# Designing a minibinder for the N-terminal helices of an Hsp20 protein

The target is an Hsp20/alpha crystallin family protein from Alkalihalobacterium, a relative of the small heat shock proteins that help keep other proteins from aggregating. The site combines two kinds of surface. Its N-terminal helices present nonpolar side chains, including Trp10, Val14, Leu17, Leu18 and Phe22, interspersed with the acids Asp21 and Glu25. Beside them, strands and loops offer Arg73, Thr75, Pro94 and Lys96, with more acids at Asp60, Asp80 and Asp82. A binder must therefore cover greasy surface while answering charges of both signs.

Everything below, structures and outcomes alike, is computed; nothing has been measured in an assay.

Target sequence: MNKQGTTTNWNRSVQDLLGEDFSIEFPGLMKNQTEVPVNMYESGKELICVFSLPGLHVEDVDIYVEQNIIELRGTLQVTDHDFRLVQEGILQGPIKRTIELPYPVKDDDVQYSYNSGLLTVYLQRMPRFKQKKHQHK

Starting design: SMLRAIARWLARQVRRGARYVRKAFPFFSRRVRRILRRLLRGEPASAAELREVVREVRRNRSRISRRARRGIYYAIAEALALAELRRERRRRQ

Predicted starting complex, target first:
């Protein structure tokens, strides 16, 4: 059983029991949360990813890096008030964002900072020459 | 896992909303109040018990604040997440 199947089972249970009530009261939680805006920048051998994540609980963010893939998991808490939601356009709740990077990066010493709703992740490009030379031994 | 992250986030929402849920208690039966107290503590509940809570919330929808309804539904969603996580662990054993 993979973890996607477990989350699917949970979603089905919530929908079966709460259905319309949950969607009406809390539409953001049941939506696909895969679309987090991101910008990528380069400076020398550094790749910088800036994610728009207002309300992020930075203390429980998880950043996974493997080769040319970065995956971000976290939770967002934007507002908690008694006003009626009329339209939803800002992500809230658990999120997961996976993006393909333009090249492989080092998976150690991943640094990040969070300020003004932006998560900035600093990645170092994998040196092809050093890696290929080492692998040919 | 993602479901563990969801459960953790839900637990946080339940804690934030607990006072509003308790303010709604006078509108619920003694049995539903007992179920809700267990849910607010993160304790398990059966599918039948959860359905009973949903039925009473729907029955009293106009008398219960939006924050109380949200808190109750988050507590139900948490209970379902924890139940699924427990089933996953048993399958691996």
């Amino acid at each position: 059983m993979n973890k996607q199947g477990t989350t699917t089972n949970w979603n089905r249970s919530v929908q079966d029991l709460l259905g319309e009530d949950f969607s009406i009261e809390f539409p953001g939680l049941m939506k696909n949360q895969t679309e987090v805006p991101v910008n990528m920048y380069e400076s020398g051998k550094e790749l910088i990813c800036v994610f728009s994540l207002p309300g992020l609980h930075v203390e429980d963010v998880d950043i996974y890096v493997e080769q040319n893939i970065i995956e971000l998991r976290g939770t967002l808490q934007v507002t908690d008030h008694d006003f009626r939601l009329v339209q939803e356009g800002i992500l809230q709740g658990p999120i997961k964002r996976t993006i393909e990077l333009p090249y492989p990066v080092k998976d150690d010493d991943v640094q990040y900072s969070y300020n003004s709703g932006l998560l900035t992740v600093y990645l170092q490009r994998m040196p092809r020459f050093k890696q290929k030379k080492h692998q040919h031994k | 896992s993602m479901l563990r992250a969801i459960a953790r986030w839900l637990a946080r929402q339940v804690r934030r909303g607990a006072r509003y849920v308790r303010k709604a208690f006078p509108f619920f039966s003694r049995r539903v109040r007992r179920i809700l107290r267990r849910l607010l503590r993160g304790e398990p509940a059966s599918a039948a018990e959860l359905r009973e809570v949903v039925r009473e919330v729907r029955r009293n929808r106009s008398r219960i604040s939006r924050r109380a309804r949200r808190g109750i539904y988050y507590a139900i969603a948490e209970a379902l997440a924890l139940a699924e996580l427990r089933r996953e662990r048993r399958r691996r054993q």

The starting design is a 93-residue, arginine-rich helical minibinder. Helix 1 lies against target Trp10 and the strands, helix 3 reaches target Leu17 and Asp21, and helix 4 runs along the target's N-terminal helices. It is the first current lead, and every mutant is built on the current lead of its moment.

## 1. R16D + R92K

Binder Arg16, on helix 1, pairs with target Asp80 and hydrogen-bonds to target Gln77. Binder Arg92, near the end of helix 4, has no steady target contact. The first mutation reverses a charge; the second keeps it.

The mutant is predicted to bind about as tightly as the starting design, which remains the current lead. Asp16 and Lys92 both lack steady target contacts, while binder Arg67 gains a salt bridge with target Asp80. That new pairing of opposite charges may offset part of the loss at position 16.

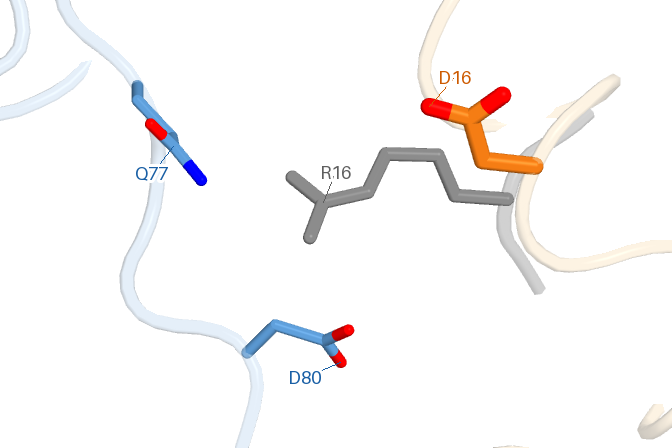
Close-up of R16D, with the old side chain in gray, the new one in orange and target residues Gln77 and Asp80 in blue. Only one of the repeated predictions is pictured each time, with dashes for its possible hydrogen bonds; the discussion ignores those that don't recur across predictions.

## 2. Q13M

Binder Gln13 sits on helix 1 and hydrogen-bonds to target Gln77. Methionine is similar in length but cannot make that polar contact in the same way.

No real change in binding is expected, and the starting design stays the current lead. Met13 finds no steady partner on the target. The lost hydrogen bond probably contributes little, since polar groups at a surface can often turn to water instead.

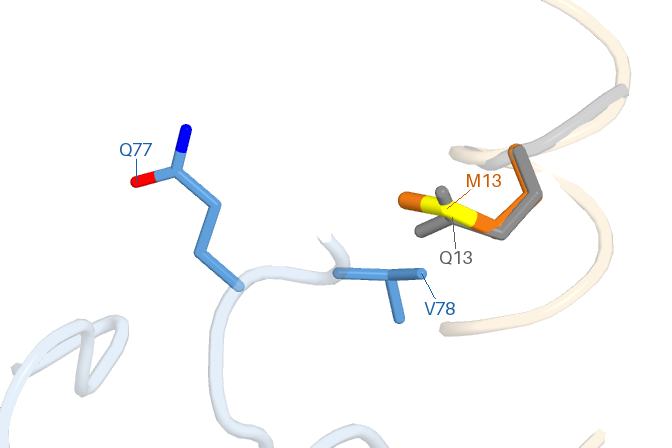
Close-up of Q13M beside target residues Gln77 and Val78.

## 3. R51F

Binder Arg51, on helix 3, rests against target Leu17. The mutation swaps a long charged chain for an aromatic ring, which should suit a leucine on paper.

The prediction puts this mutant level with the current lead, which does not change. Phe51 still touches only Leu17, so the ring brings no additional partner. Elsewhere, binder Met2 loses target Pro94 and binder Trp9 loses target Leu29, and these losses may cancel any gain in nonpolar character.

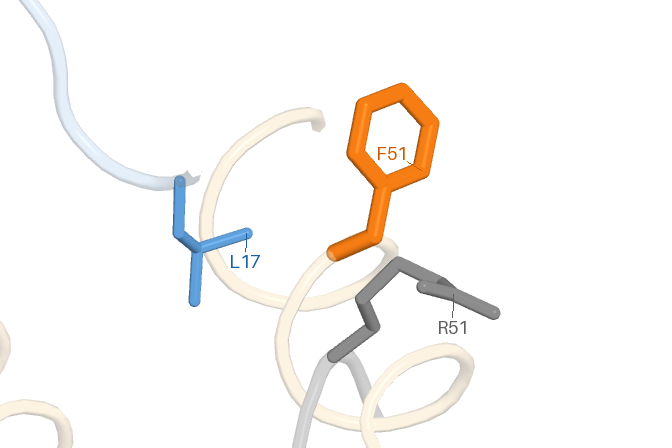
Close-up of R51F at target residue Leu17.

## 4. L10F + R16E

Binder Leu10, on helix 1, lies against target Trp10. Binder Arg16, one of the residues changed in the first mutant, holds target Asp80 and Gln77. Here the leucine becomes a larger aromatic residue and the arginine becomes an acid.

Together the mutations are expected neither to help nor to hurt, and the starting design is kept. Phe10 touches target Leu29 as well as Trp10, whereas Glu16 makes only slight contact with target His81. Binder Arg12 also loses its salt bridge with target Asp60. The extra nonpolar contact may be balanced by lost charge pairing, but the two mutations cannot be separated.

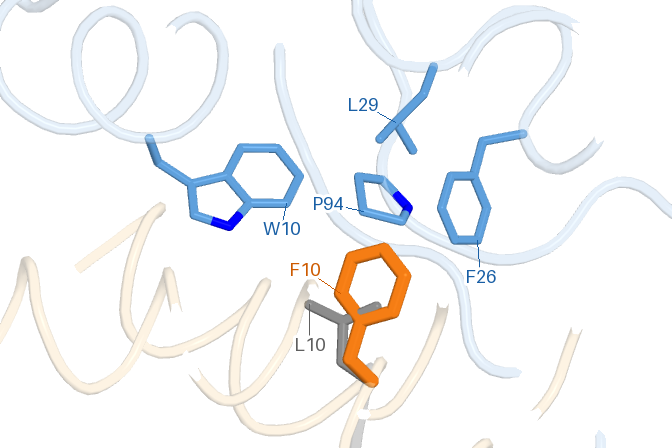
Close-up of L10F, the old binder laid onto the new pose, with target residues Trp10, Phe26, Leu29 and Pro94.

## 5. R67I

Binder Arg67, on helix 4, lies against target Asp82, an oppositely charged neighbor. Isoleucine is shorter, nonpolar and uncharged.

Binding is predicted to be essentially unchanged, so the current lead stands. Ile67 now touches target Arg84, and binder Arg70 loses its hydrogen bond to the backbone of target His81. Isoleucine cannot pair with charge, yet its loss of Asp82 carries no visible penalty, which suggests that the original contact is worth little.

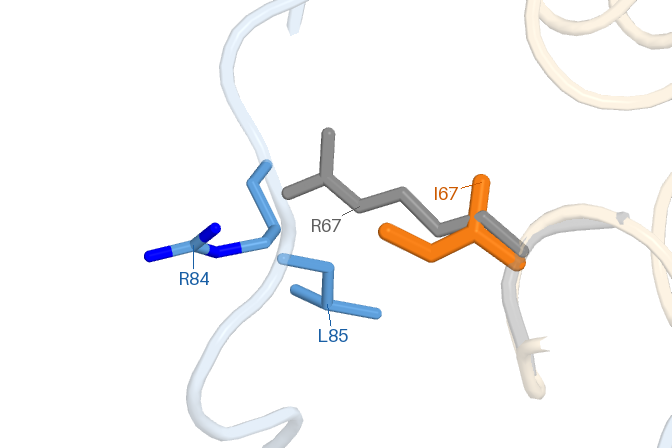
Close-up of R67I, the old binder laid onto the new pose, with target residues Arg84 and Leu85.

## 6. R16A

This mutation trims binder Arg16 of helix 1 to a methyl group. It removes the side chain that pairs with target Asp80 and reaches target Gln77, without introducing an opposing charge.

The mutant ranks alongside the current lead and does not replace it. Ala16 has no steady target contact, and binder Gln13 also loses its hydrogen bond to Gln77. As a small side chain appears to be enough here, the salt bridge is probably a minor contributor, perhaps because water competes well for exposed charges.

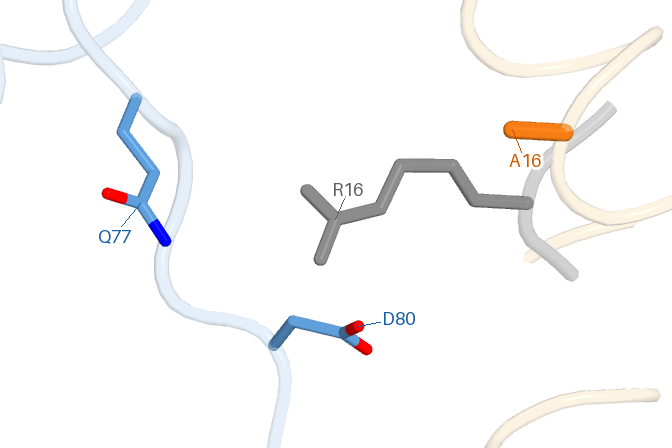
Close-up of R16A near target residues Gln77 and Asp80.

## 7. Y73F

Binder Tyr73, in the middle of helix 4, touches target Leu18, Asp21, Glu25 and Phe26, and hydrogen-bonds to Asp21. Phenylalanine keeps the ring and deletes the hydroxyl.

The computed result is again a match for the current lead, which stays in place. Phe73 retains Leu18 and Phe26, adds target Phe22, and gives up its contacts with both acids. The likely reading is that the aromatic ring does most of the work, with the polar contact to Asp21 dispensable.

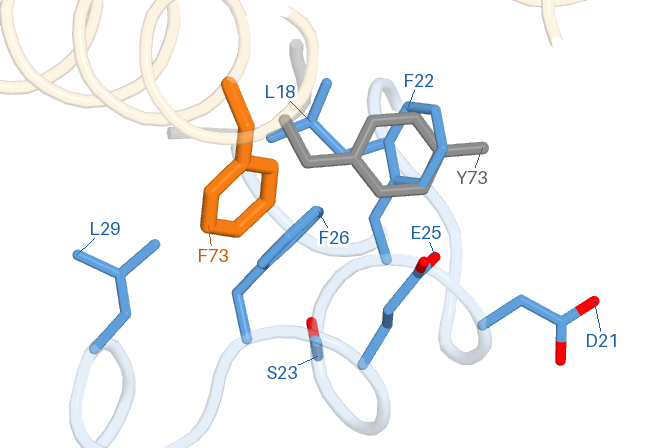
Close-up of Y73F among target residues Leu18, Asp21, Phe22, Ser23, Glu25, Phe26 and Leu29.

## 8. W9Y + R16A

Binder Trp9, on helix 1, covers target Leu29, Thr75, Gly93 and Pro94, and hydrogen-bonds to the backbone of target Leu76. The mutation gives it a smaller aromatic ring with a hydroxyl. R16A again removes the arginine facing target Asp80.

This pair is expected to leave binding where it was, and the starting design remains the current lead. Tyr9 keeps Thr75, Gly93 and Pro94 and gains target Phe26, while Ala16 has no steady partner. Binder Ile6 picks up Leu29, and binder Arg12 now pairs with target Glu59. Tyrosine is probably aromatic enough to preserve the core of this contact.

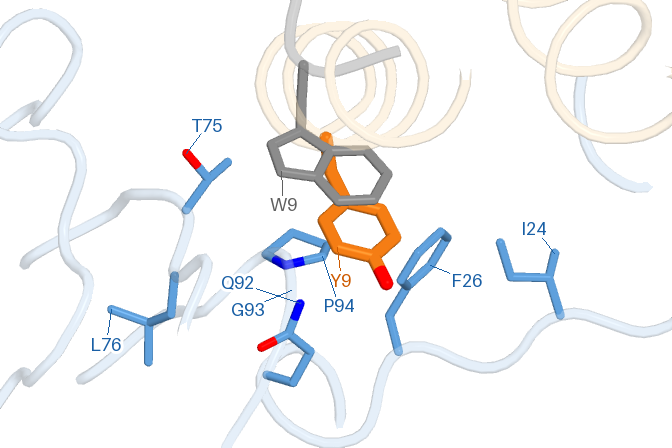
Close-up of W9Y with target residues Ile24, Phe26, Thr75, Leu76, Gln92, Gly93 and Pro94.

## 9. E84Q

Binder Glu84, on helix 4, touches target Thr6 and Asn9 and hydrogen-bonds to Asn9. Glutamine has nearly the same size and shape but no charge.

Predicted binding does not move appreciably, and the current lead is retained. Gln84 makes only slight contact with Thr6 and Asn9, while binder Glu88 gains a hydrogen bond to Thr6. Both target residues are uncharged, so a negative charge at position 84 has no salt bridge to lose.

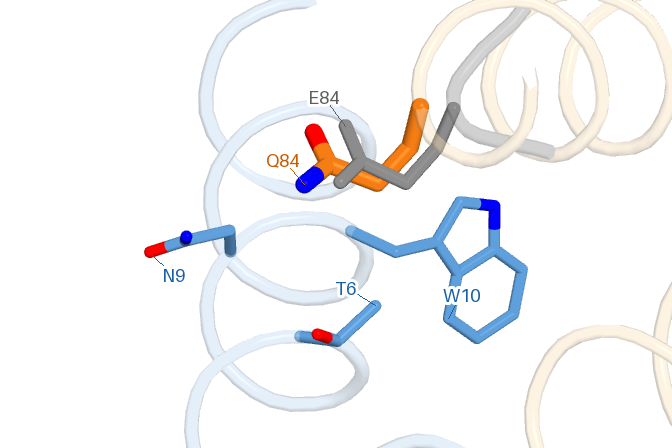
Close-up of E84Q with target residues Thr6, Asn9 and Trp10.

## 10. Q13Y

Binder Gln13 on helix 1, which hydrogen-bonds to target Gln77, now becomes a large aromatic residue rather than the methionine tried earlier.

The mutant comes out on a par with the current lead, which is unchanged. Tyr13 leaves Gln77, lies against target Val78 and hydrogen-bonds to its backbone; binder Trp9 reaches Val78 too. The contacts look richer, but they do not explain why the ranking stays flat.

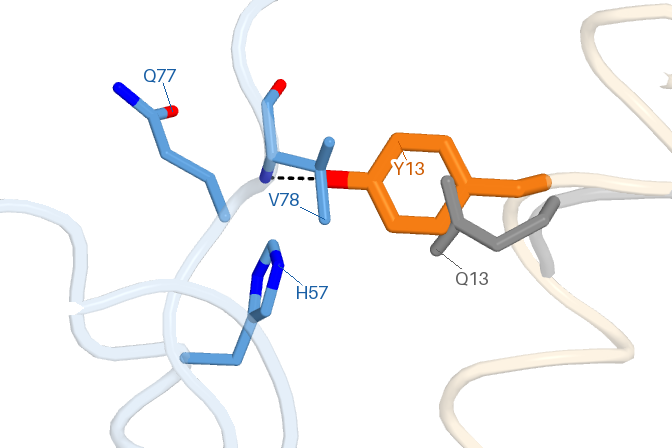
Close-up of Q13Y near target residues His57, Gln77 and Val78.

## 11. A81M

Binder Ala81, on helix 4, sits against target Trp10. Methionine adds a long, flexible, nonpolar chain facing an aromatic partner.

Little or no effect on binding is predicted, and the starting design stays in the lead. Met81 still touches only Trp10. Around it, binder Leu3 exchanges Trp10 for target Thr7, and binder Met2 exchanges Pro94 for target Arg73. The larger side chain may simply take over nonpolar surface that its neighbors already cover.

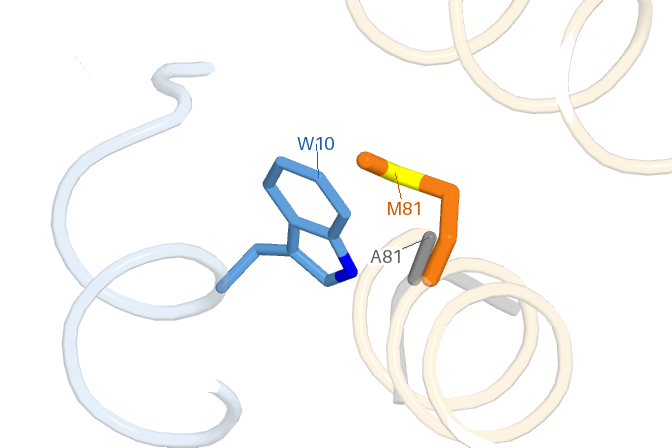
Close-up of A81M against target residue Trp10.

## 12. W9Y + R67E

Two familiar positions change together. Binder Trp9 covers target Leu29, Thr75, Gly93 and Pro94, with a hydrogen bond to the backbone of Leu76; binder Arg67 lies against target Asp82. The second mutation reverses a charge.

The combination is predicted to bind as well as the current lead, but no better, so the lead stays. Tyr9 keeps Thr75, Gly93 and Pro94, and Glu67 forms a salt bridge with target Arg84. Binder Arg12 and Arg16 lose their salt bridges with target Asp60 and Asp80. Glu67 can plausibly be accommodated because a basic partner lies within reach.

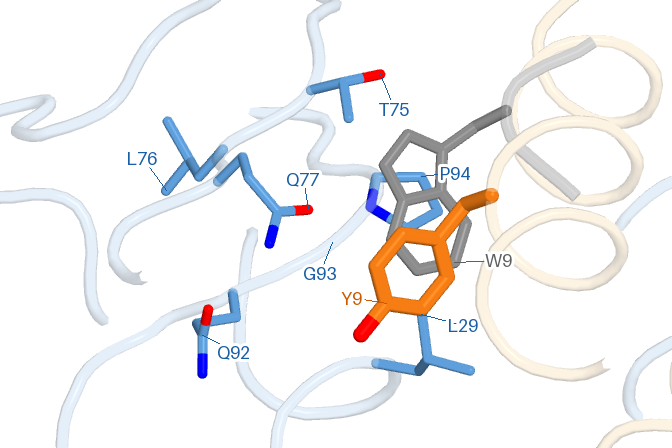
Close-up of W9Y with target residues Leu29, Thr75, Leu76, Gln77, Gln92, Gly93 and Pro94.

## 13. R61Y + R92Y

Binder Arg61, on helix 3, forms a salt bridge with target Asp21. Binder Arg92, toward the end of helix 4, has no steady target contact. Both become tyrosine.

Once more the prediction shows no meaningful difference, and the starting design is still the current lead. Tyr61 hydrogen-bonds to target Glu25 in place of the pairing with Asp21, and Tyr92 remains without a steady partner. Exchanging one polar contact with an acid for another may account for the level result.

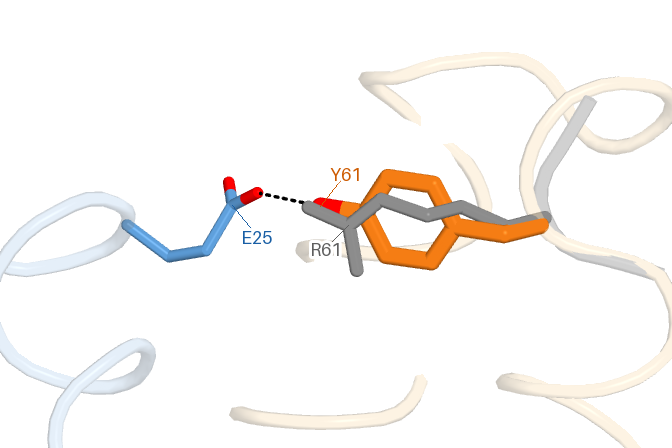
Close-up of R61Y, the old binder laid onto the new pose, with target residue Glu25.

## 14. A5L

Binder Ala5, on helix 1, makes only slight contact with target Thr75. Leucine extends a branched nonpolar side chain toward the same strand.

This mutant is predicted to bind more tightly, by a plain margin, and becomes the current lead. Leu5 now lies against target Arg73, Gly74 and Thr75. The larger nonpolar side chain probably helps by covering surface that alanine is too short to reach.

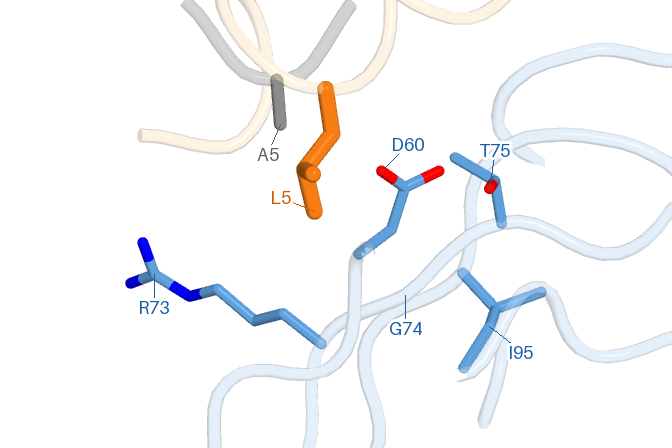
Close-up of A5L with target residues Asp60, Arg73, Gly74, Thr75 and Ile95.

## 15. L10R + E88D

Built on the A5L lead, this mutant returns to binder Leu10 on helix 1, which lies against target Trp10, and makes it a charged arginine. Binder Glu88, on helix 4, touches target Thr6; aspartate keeps its charge on a shorter chain.

The mutant is predicted to bind far more weakly, and the A5L design remains the current lead. The model no longer settles on a trustworthy placement of the binder, so no new contacts can be read. A likely cause is the cost of placing a charge in a nonpolar contact, although E88D changes at the same time and its share is unknown.

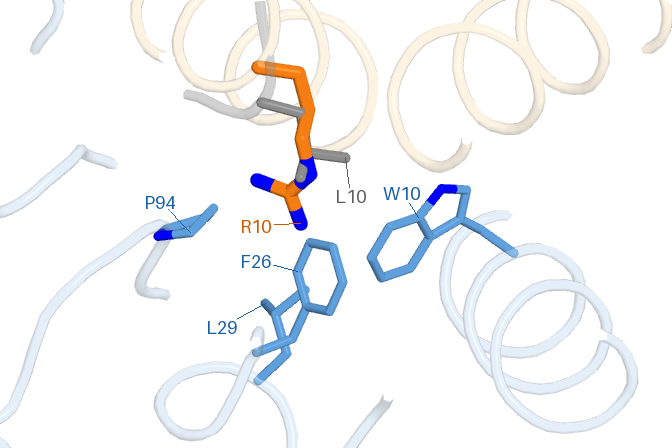
Close-up of L10R with target residues Trp10, Phe26, Leu29 and Pro94.

## 16. R69W + A77L

Also built on the A5L lead, this mutant changes two helix 4 residues. Binder Arg69 makes only slight contact with target Glu25. Binder Ala77 has a backbone hydrogen bond to target Trp10, but its small side chain reaches no target residue.

Together the mutations are expected to help, again by a plain margin, and this mutant becomes the current lead. Leu77 keeps the backbone hydrogen bond and now touches target Trp10, Val14, Leu18, Phe22 and Phe26; Trp69 lies against Glu25. Filling a nonpolar surface with a nonpolar side chain is the likelier source of the gain, but neither mutation is tested alone.

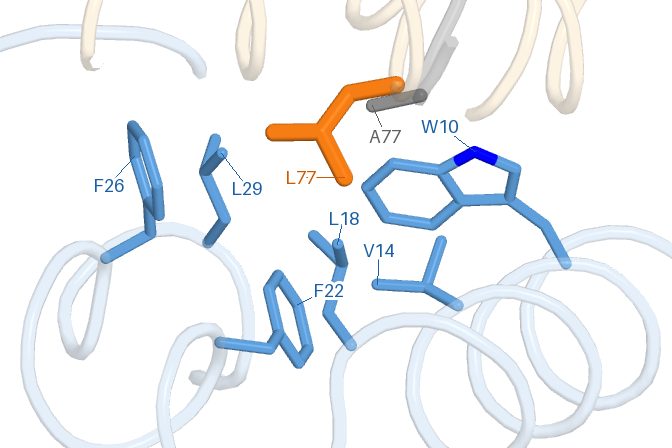
Close-up of A77L among target residues Trp10, Val14, Leu18, Phe22, Phe26 and Leu29.

## 17. W9Y

The tryptophan-to-tyrosine mutation on helix 1 now stands alone, on the new lead. Binder Trp9 again covers target Leu29, Thr75, Gly93 and Pro94 and hydrogen-bonds to the backbone of Leu76.

The mutant is predicted to bind about equally tightly, so it does not displace the current lead. Tyr9 keeps all four of the residues that Trp9 covers and hydrogen-bonds to target Gln92 instead of the Leu76 backbone. Both side chains are aromatic and can make a polar contact, which plausibly makes them interchangeable here.

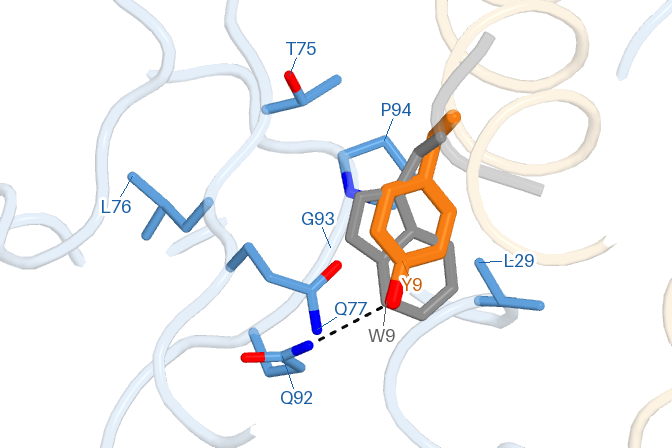
Close-up of W9Y with target residues Leu29, Thr75, Leu76, Gln77, Gln92, Gly93 and Pro94.

## The final design

The best design overall carries A5L, R69W and A77L. It is predicted to bind far more tightly than the starting design, with a confidently modelled interface.

Final design: SMLRLIARWLARQVRRGARYVRKAFPFFSRRVRRILRRLLRGEPASAAELREVVREVRRNRSRISRRAWRGIYYAILEALALAELRRERRRRQ

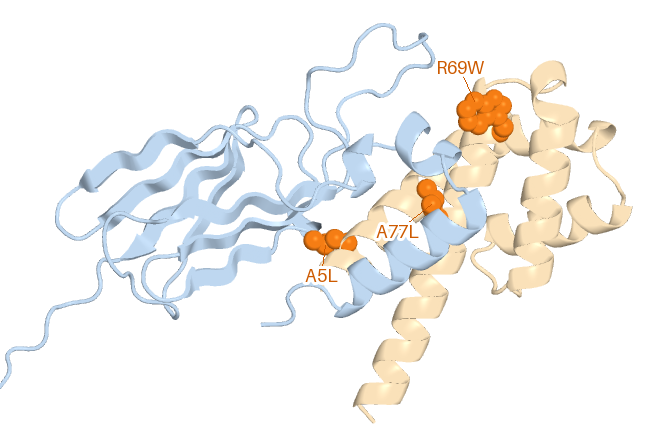
The whole final complex, with the target in pale blue, the binder in pale orange and the side chains that differ from the start as orange spheres.

## What this target wants from a binder

The predictions favor nonpolar side chains of sufficient size where a helix faces the target closely but alanine leaves surface uncovered. Position 5 is the clearest case: leucine alone improves the prediction by covering Arg73, Gly74 and Thr75. Position 77 likely follows the same rule, with leucine meeting the cluster from Trp10 to Phe26, though its gain is shared with tryptophan at 69. Size alone is not enough: methionine at 81 and phenylalanine at 51 reach no new target residue and bring no predicted gain.

Position 9 appears to need an aromatic residue, with tryptophan and tyrosine equally acceptable; nothing else is tried there. At 73, the ring seems to matter more than the hydroxyl. Position 10 is best kept nonpolar: phenylalanine is tolerated alongside R16E, while arginine appears in the one mutant that fares far worse, with E88D as a possible accomplice.

The polar rim looks forgiving. Positions 13, 16 and 67 accept very different side chains without a clear predicted change, as does 84 with its single glutamine swap. Arginine at 61 can give way to tyrosine, at least alongside R92Y. Arg12 and Arg58 still pair with target acids in the final model, but they are never mutated, so their importance remains open. The predictions therefore favor filling the nonpolar contacts first, avoiding charge against Trp10, and expecting little from reworking single salt bridges at the edge.